A binder that covers a patch of charged side chains, exposed hydrophobic groups and bare loop backbone faces a chemical trade-off: it gains by burying nonpolar surface, but pays for polar groups it strips of water and leaves unpaired. Such a patch was the site here, on 5-formyltetrahydrofolate cyclo-ligase from Planococcaceae. Every structure and outcome below is a model's prediction, plausible but never measured.

Target sequence: MDKSSQRKDMITQLKAMDSEEHREKSDSIIKFFLEDEAFQQAEVIGLTISAFPEVDTRRLIEECWKAGKKTAIPKCEPLSRGMAFRMIEDFSQLETVYMKLLEPIIEKTELVEPEQIDLLIVPGVVFSHDGYRIGFGGGYYDRYLTKYTGPTRSLAFAAQLCESVPVESHDIPVQRIYTEYGCSETKQVDR

Starting binder, 63 residues: KFDFEKDLKELFKKLDMDGIYESRFKIVDFIIKKYGKGFNPEELYYYIKRGLKLFEKYVESLQ

Structure prediction before any mutation:
Amino acid sequence: MDKSSQRKDMITQLKAMDSEEHREKSDSIIKFFLEDEAFQQAEVIGLTISAFPEVDTRRLIEECWKAGKKTAIPKCEPLSRGMAFRMIEDFSQLETVYMKLLEPIIEKTELVEPEQIDLLIVPGVVFSHDGYRIGFGGGYYDRYLTKYTGPTRSLAFAAQLCESVPVESHDIPVQRIYTEYGCSETKQVDR
Amino acid sequence: KFDFEKDLKELFKKLDMDGIYESRFKIVDFIIKKYGKGFNPEELYYYIKRGLKLFEKYVESLQ
């Protein structure tokens, strides 16, 4: 099955989740993630501000701030096809850029370089158990991961885990995936 | 040659309205590919923002 078909099928399935189930599962995923040792030690967390039906990250962002941590949210750079992460300490520093998607307001935020991010939460639509992903189709995280060398995690509903996804030689898997059932440590070249 | 709204309307007919990330990427890529050689970066950002807004209106018109 090609990536486009897998992506579409998964989005359709996730959109069928009612709002209460979506919230409860997101809360469970976040609860498990908050115990992650890399998260507990990190000062600067890179993550998205999610849109339904993704795992809801708004509460996670609030938990980061309560714990004295800083959050860096990506803004797409269309001409380079890259991303620039920018520091956010309040939701008022975000703007709607397209449909329900939110990005940092450049004039109210500071740029965060990849080396400044202590832990990166990588989004995806479909995940294999060994950490490879089908993203949203823009290749933005695949490109960013060539520059970011720190720890990676993903937050996913269990339904987003599949036996396999198409993998190319330069694809970079995430190191751990958290679901509503807990941590799913991925296979790595880590010995 | 330069008929921005006409060019985009043909693209919009082919886009998945439920795939907000994918439609955004496709609109951006189309604009850069079609107009990138003719405009400076500020002009391209302007038309990208306008193109995304036009698709939002297109989707609303089908509601």

Each mutant was made from, and compared with, the working design, the best found up to that point. All mutations were in the binder, whose second and third helices faced the target.

## Mutant 1

The first mutant carried phenylalanine in place of both Ile32 and Leu52, and aspartate in place of Leu44. It was predicted to bind far worse. Ile32 and Leu44 had rested against the target's Leu79, and Leu52 against its Tyr98. No reliable pose emerged, though a charge beside Leu79 was a plausible liability.

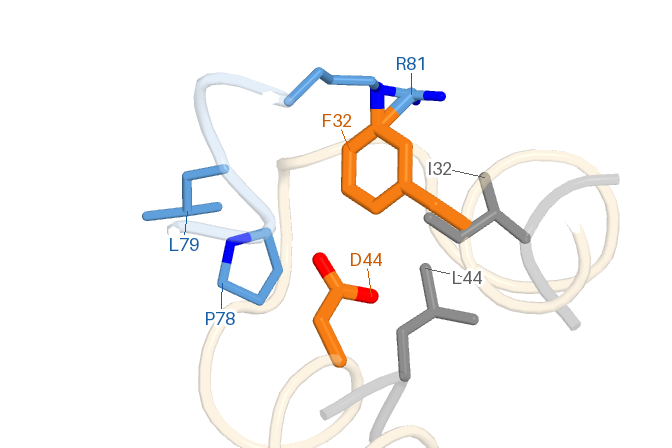
Phenylalanine for Ile32 and aspartate for Leu44 near the target's Pro78, Leu79 and Arg81, with old side chains gray, new ones orange and target residues blue. In every panel, a dashed line is a polar contact in that particular model; some don't hold up in repeat predictions, and the text doesn't count them.

## Mutant 2

With phenylalanine in place of Tyr21 and Ile32, and tyrosine in place of Phe25, the binder was much less likely to bind, by the model. Tyr21 had hydrogen-bonded to the target's Glu54, which phenylalanine cannot do, and Phe25 had lain along its Phe136–Gly138 loop. The placement became too uncertain to single out a cause.

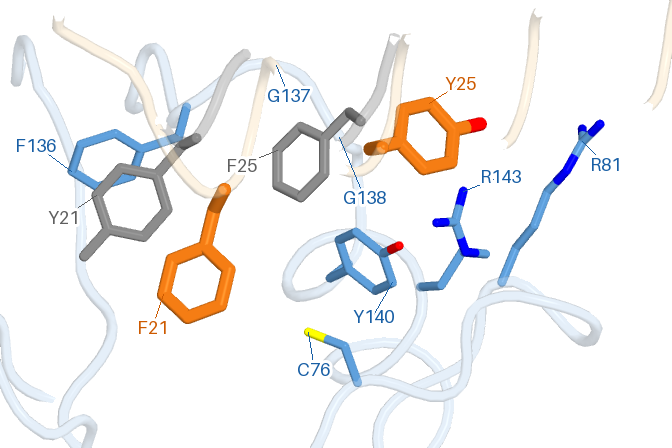
Tyrosine for Phe25 and phenylalanine for Tyr21, with the target's Phe136, Gly137, Gly138 and Tyr140.

## Mutant 3

Alanine in place of Ser23, phenylalanine in place of Tyr45 and glutamate in place of Phe55 were expected to reduce affinity sharply. The model could not place this mutant with confidence. Ser23 had hydrogen-bonded to the target's Tyr98, and Phe55 had covered its Tyr98 and Met99, so losing a hydroxyl and charging a hydrophobic contact may both have hurt.

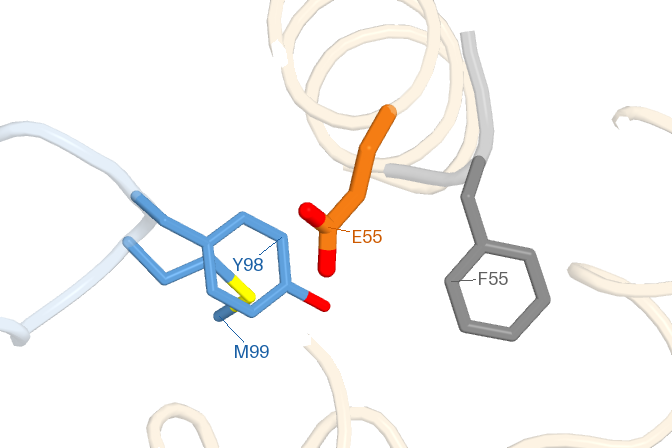
Glutamate for Phe55, with the target's Tyr98 and Met99.

## Mutant 4

This mutant had isoleucine in place of Val28, lysine in place of Ile48 and leucine in place of Phe55. It was expected to be a far weaker binder. Val28 had met the target's Pro78, which Ile48 only grazed. Lysine there, or a smaller group against the target's Tyr98 and Met99, may have spoiled the fit, but no dependable pose showed which.

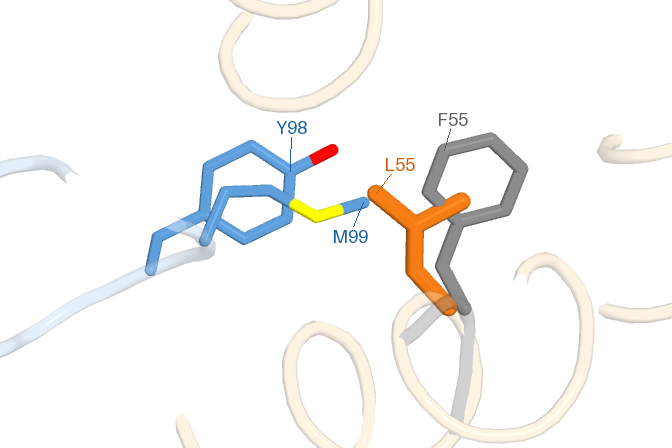
Leucine for Phe55, laid onto the earlier design's pose, with the target's Tyr98 and Met99.

## Mutant 5

Tyrosine in place of Glu22, valine in place of Ile32 and proline in place of Leu44 gave a mutant greatly inferior by the score. Its docking was unresolved. Tyrosine could not keep Glu22's salt bridge to the target's Arg7, and both other mutations altered contacts with its Leu79. Proline, lacking an amide hydrogen, may also have disturbed the third helix.

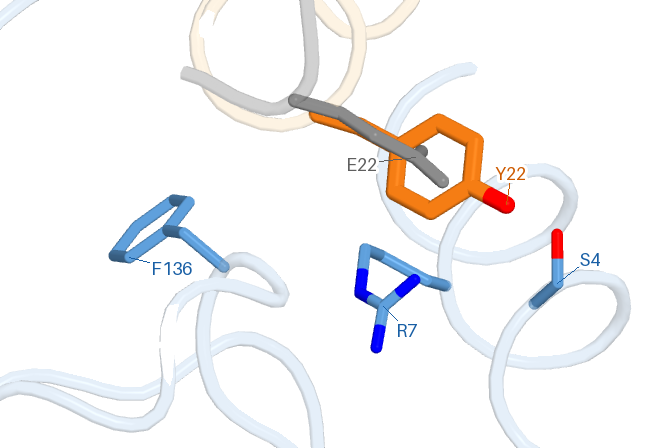
Tyrosine for Glu22, with the target's Ser4, Arg7 and Phe136.

## Mutant 6

Asparagine in place of both Glu22 and Phe25, with glutamate in place of Lys33, was predicted to bind much worse. The mutations removed the charge paired with the target's Arg7 and the ring against its glycine-rich loop, while Lys33 had made no lasting contact. Without a trustworthy pose, their separate effects stayed unknown.

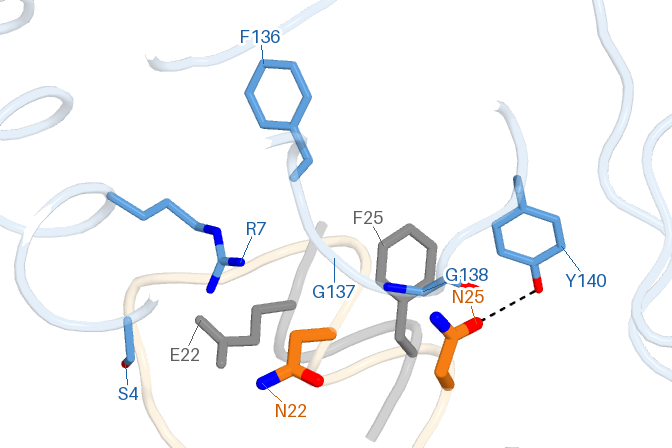
Asparagine for Phe25 and Glu22, with the target's Arg7, Phe136, Gly137, Gly138 and Tyr140.

## Mutant 7

Next came valine in place of Ile20, tryptophan in place of Tyr21 and tyrosine in place of Pro41. The model judged this mutant less likely to bind. Val20 kept the target's Met99 and Leu101 and added its Tyr98, and Tyr41 leaned on its Leu79. Trp21 still hydrogen-bonded to the target's Glu54 but no longer packed against it. The contacts offered little explanation for the decline.

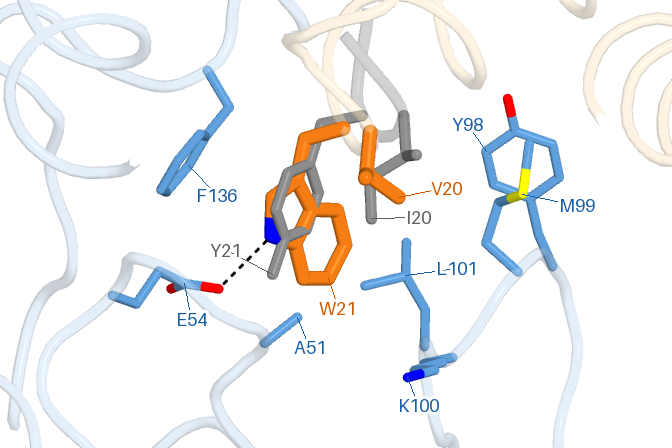
Tryptophan for Tyr21 and valine for Ile20, with the target's Glu54, Tyr98, Met99, Leu101 and Phe136.

## Mutant 8

Phenylalanine in place of Tyr21 and Leu52, with lysine in place of Val59, was expected to make a much weaker binder. No convincing complex formed in the model. As in mutant 2, position 21 lost its hydrogen-bond donor for the target's Glu54, while lysine put a charge where valine had touched its Met99. Either could have contributed.

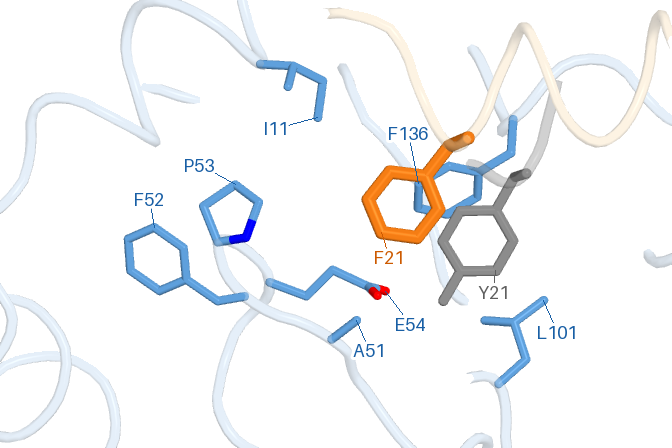
Phenylalanine for Tyr21, with the target's Glu54, Leu101 and Phe136.

## Mutant 9

With tyrosine in place of Arg24, valine in place of Asp29 and isoleucine in place of Phe55, predicted binding was far worse. Arg24 had paired with the target's Glu103, and Asp29 with its Arg81. Giving up those salt bridges along with the ring at 55 may have been too much, although the pose was too doubtful to tell.

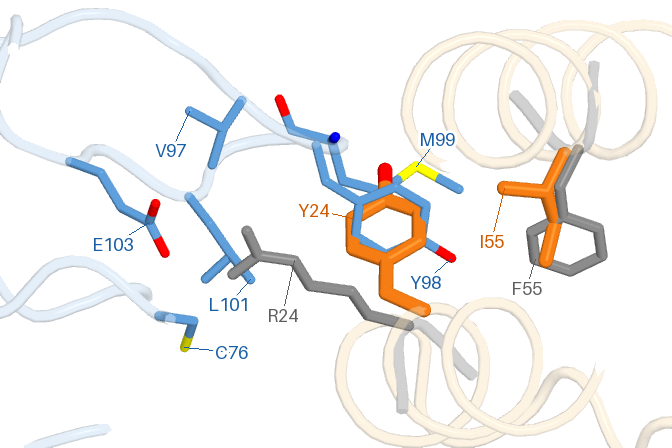
Tyrosine for Arg24 and isoleucine for Phe55, laid onto the earlier design's pose, with the target's Tyr98, Met99 and Glu103.

## Mutant 10

Asparagine in place of Glu22, tyrosine in place of Arg24 and arginine in place of Tyr45 were expected to reduce affinity. Arg45 gained a salt bridge to the target's Glu77, and Tyr24 hydrogen-bonded to its Glu103 amid new packing. However, the salt bridges to the target's Arg7, Glu103 and Lys15 disappeared, perhaps outweighing the gains. The starting binder remained the working design.

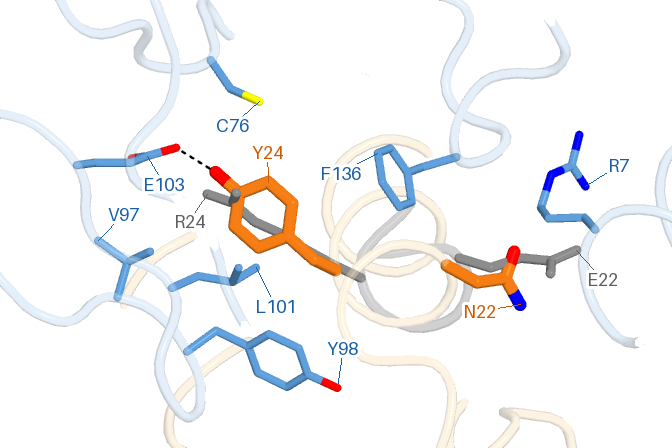
Tyrosine for Arg24 and asparagine for Glu22, with the target's Arg7, Tyr98, Glu103 and Phe136.

## Mutant 11

Aspartate in place of Gly19, arginine in place of Tyr45 and tyrosine in place of Leu52 were expected to enhance affinity. Where the loop glycine had made no steady contact, Asp19 paired with the target's Arg7 and touched its Ile11. Arg45 paired with the target's Glu77 while retaining contact with its Leu79, and Tyr52 lay against its Tyr98, as leucine had. Adding complementary charges while keeping the existing pairs probably helped. This mutant became the working design.

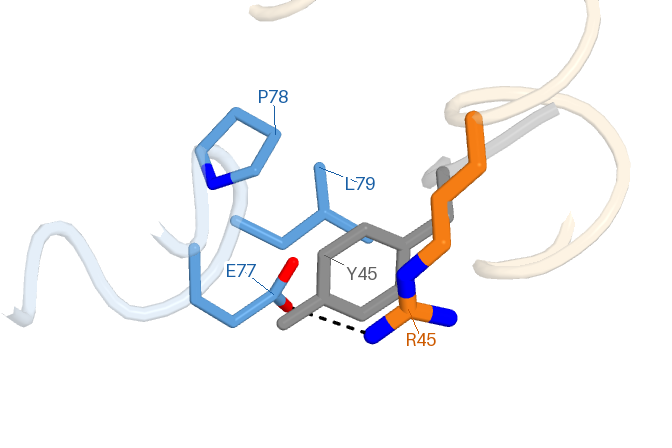
Arginine for Tyr45, with the target's Glu77, Pro78 and Leu79.

## Mutant 12

A mutant with asparagine in place of Asp16, threonine in place of Arg45 and phenylalanine in place of Tyr52 was inferior by the score. Contacts at 16 and 52 hardly changed. Short, neutral Thr45 lost the salt bridge to the target's Glu77 and only brushed its Leu79, and the binder's Ile48 left the target's Pro78. Position 45 was thus the likeliest cause.

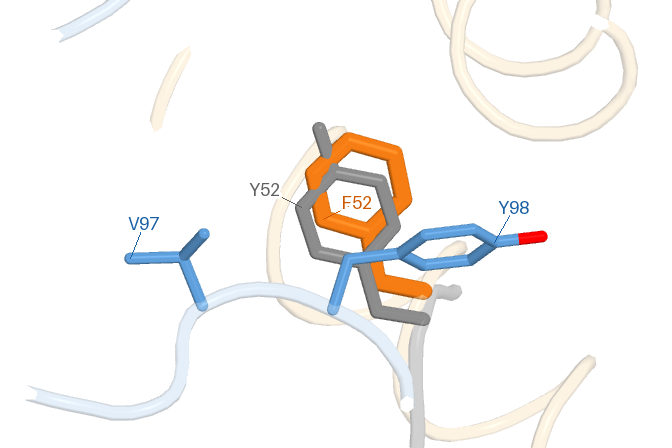
Phenylalanine for Tyr52, with the target's Val97 and Tyr98.

## Mutant 13

Leucine in place of Ile20 and Pro41, with methionine in place of Asp29, left the binder far less likely to bind, by the model. Leu20 preserved isoleucine's contacts, but neither Met29 nor Leu41 held onto the target. The salt bridge to the target's Arg81 vanished, the pose shifted, and the binder's Tyr21 lost its hydrogen bond to the target's Glu54. Asp29 may therefore have helped fix the orientation.

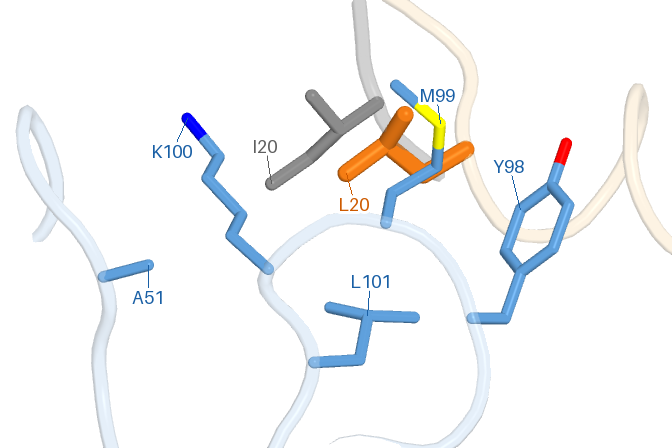
Leucine for Ile20, with the target's Met99, Lys100 and Leu101.

## Mutant 14

Arginine in place of Tyr21, with asparagine in place of both Glu22 and Phe25, was predicted to bind better. Arg21 kept tyrosine's packing on the target's Glu54, Leu101 and Phe136, formed a salt bridge with Glu54 and hydrogen-bonded to the target's Ile49 backbone. Both asparagines hydrogen-bonded to the backbone of the target's Phe136. These gains apparently outweighed losing the salt bridges from positions 19 and 22 to the target's Arg7. The same asparagines had fared badly in mutant 6, so their value seemed to depend on the surrounding sequence. All three mutations joined the working design.

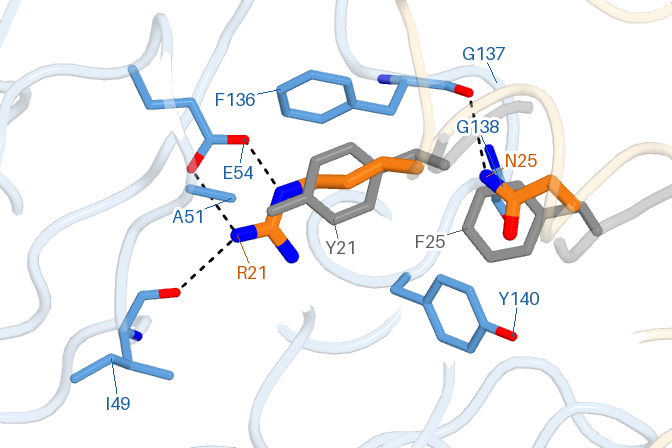
Arginine for Tyr21 and asparagine for Phe25, with the target's Ile49, Glu54, Phe136, Gly137 and Gly138.

## Mutant 15

Leucine in place of Arg21 and aspartate in place of both Asn22 and Asn25 gave what was expected to be a weaker binder. Leu21 retained only nonpolar contacts, and the binder's Arg24 lost the target's Glu103. Asp22 paired with the target's Arg7, and Asp25 hydrogen-bonded to its Arg81, Gly138 and Tyr140, but neither bonded to its Phe136 backbone. The new polar contacts apparently did not compensate.

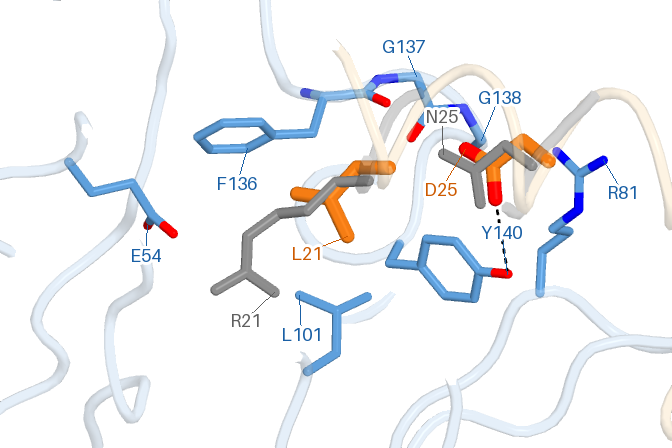
Aspartate for Asn25 and leucine for Arg21, with the target's Glu54, Arg81, Phe136, Gly138 and Tyr140.

## Mutant 16

With serine in place of Arg21, aspartate in place of Pro41 and tyrosine in place of Phe55, the binder was predicted to bind worse. Tyr55 kept phenylalanine's contacts, and Asp41 touched the target's Leu79. Ser21 reached only the target's Phe136, giving up its Glu54, Ile49 and Leu101, which again suggested that arginine's length and charge mattered.

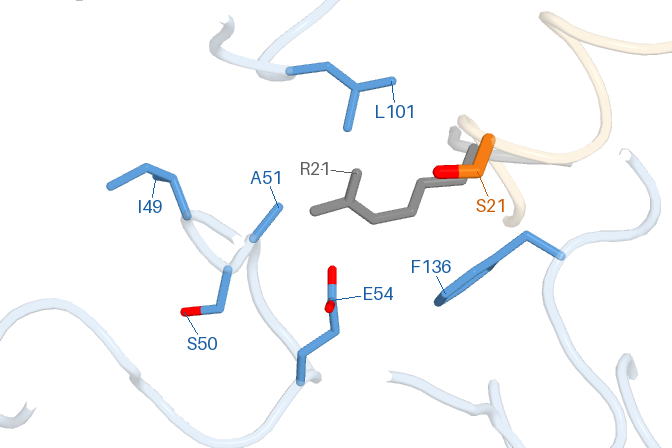
Serine for Arg21, with the target's Ile49, Glu54, Leu101 and Phe136.

## What the predictions favor

Mutant 14 was the best design, far superior to the start by the score and with a confidently modelled interface. It carried Asp19, Arg21, Asn22, Asn25, Arg45 and Tyr52.

Final sequence: KFDFEKDLKELFKKLDMDDIRNSRNKIVDFIIKKYGKGFNPEELRYYIKRGYKLFEKYVESLQ

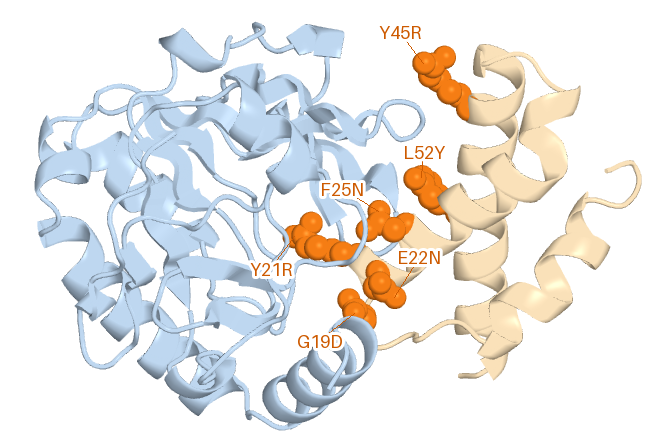
The final complex, with the target pale blue, the binder pale orange and side chains that differ from the start as orange spheres.

The predictions favored long, positive side chains at binder positions 21, 24 and 45, facing the target's Glu54, Glu103 and Glu77, and aspartate at 29, facing its Arg81. Alongside Arg21, neutral amides at 22 and 25 suited the backbone of the target's glycine-rich loop.

The favored binder also covered two hydrophobic patches. Its Ile20, Ile27, Tyr52, Phe55 and Val59 lay over the target's Tyr98–Leu101 stretch, with Ser23 hydrogen-bonding to Tyr98. Its Val28, Ile32, Leu44 and Ile48 covered the target's Pro78 and Leu79.

The model disfavored mutants that put charges into those hydrophobic positions, removed the ring at 55 or the acid at 29, or shortened the arginines at 21 and 45. Because mutations always came in groups, these preferences were inferred from combinations, and no single residue's contribution was isolated.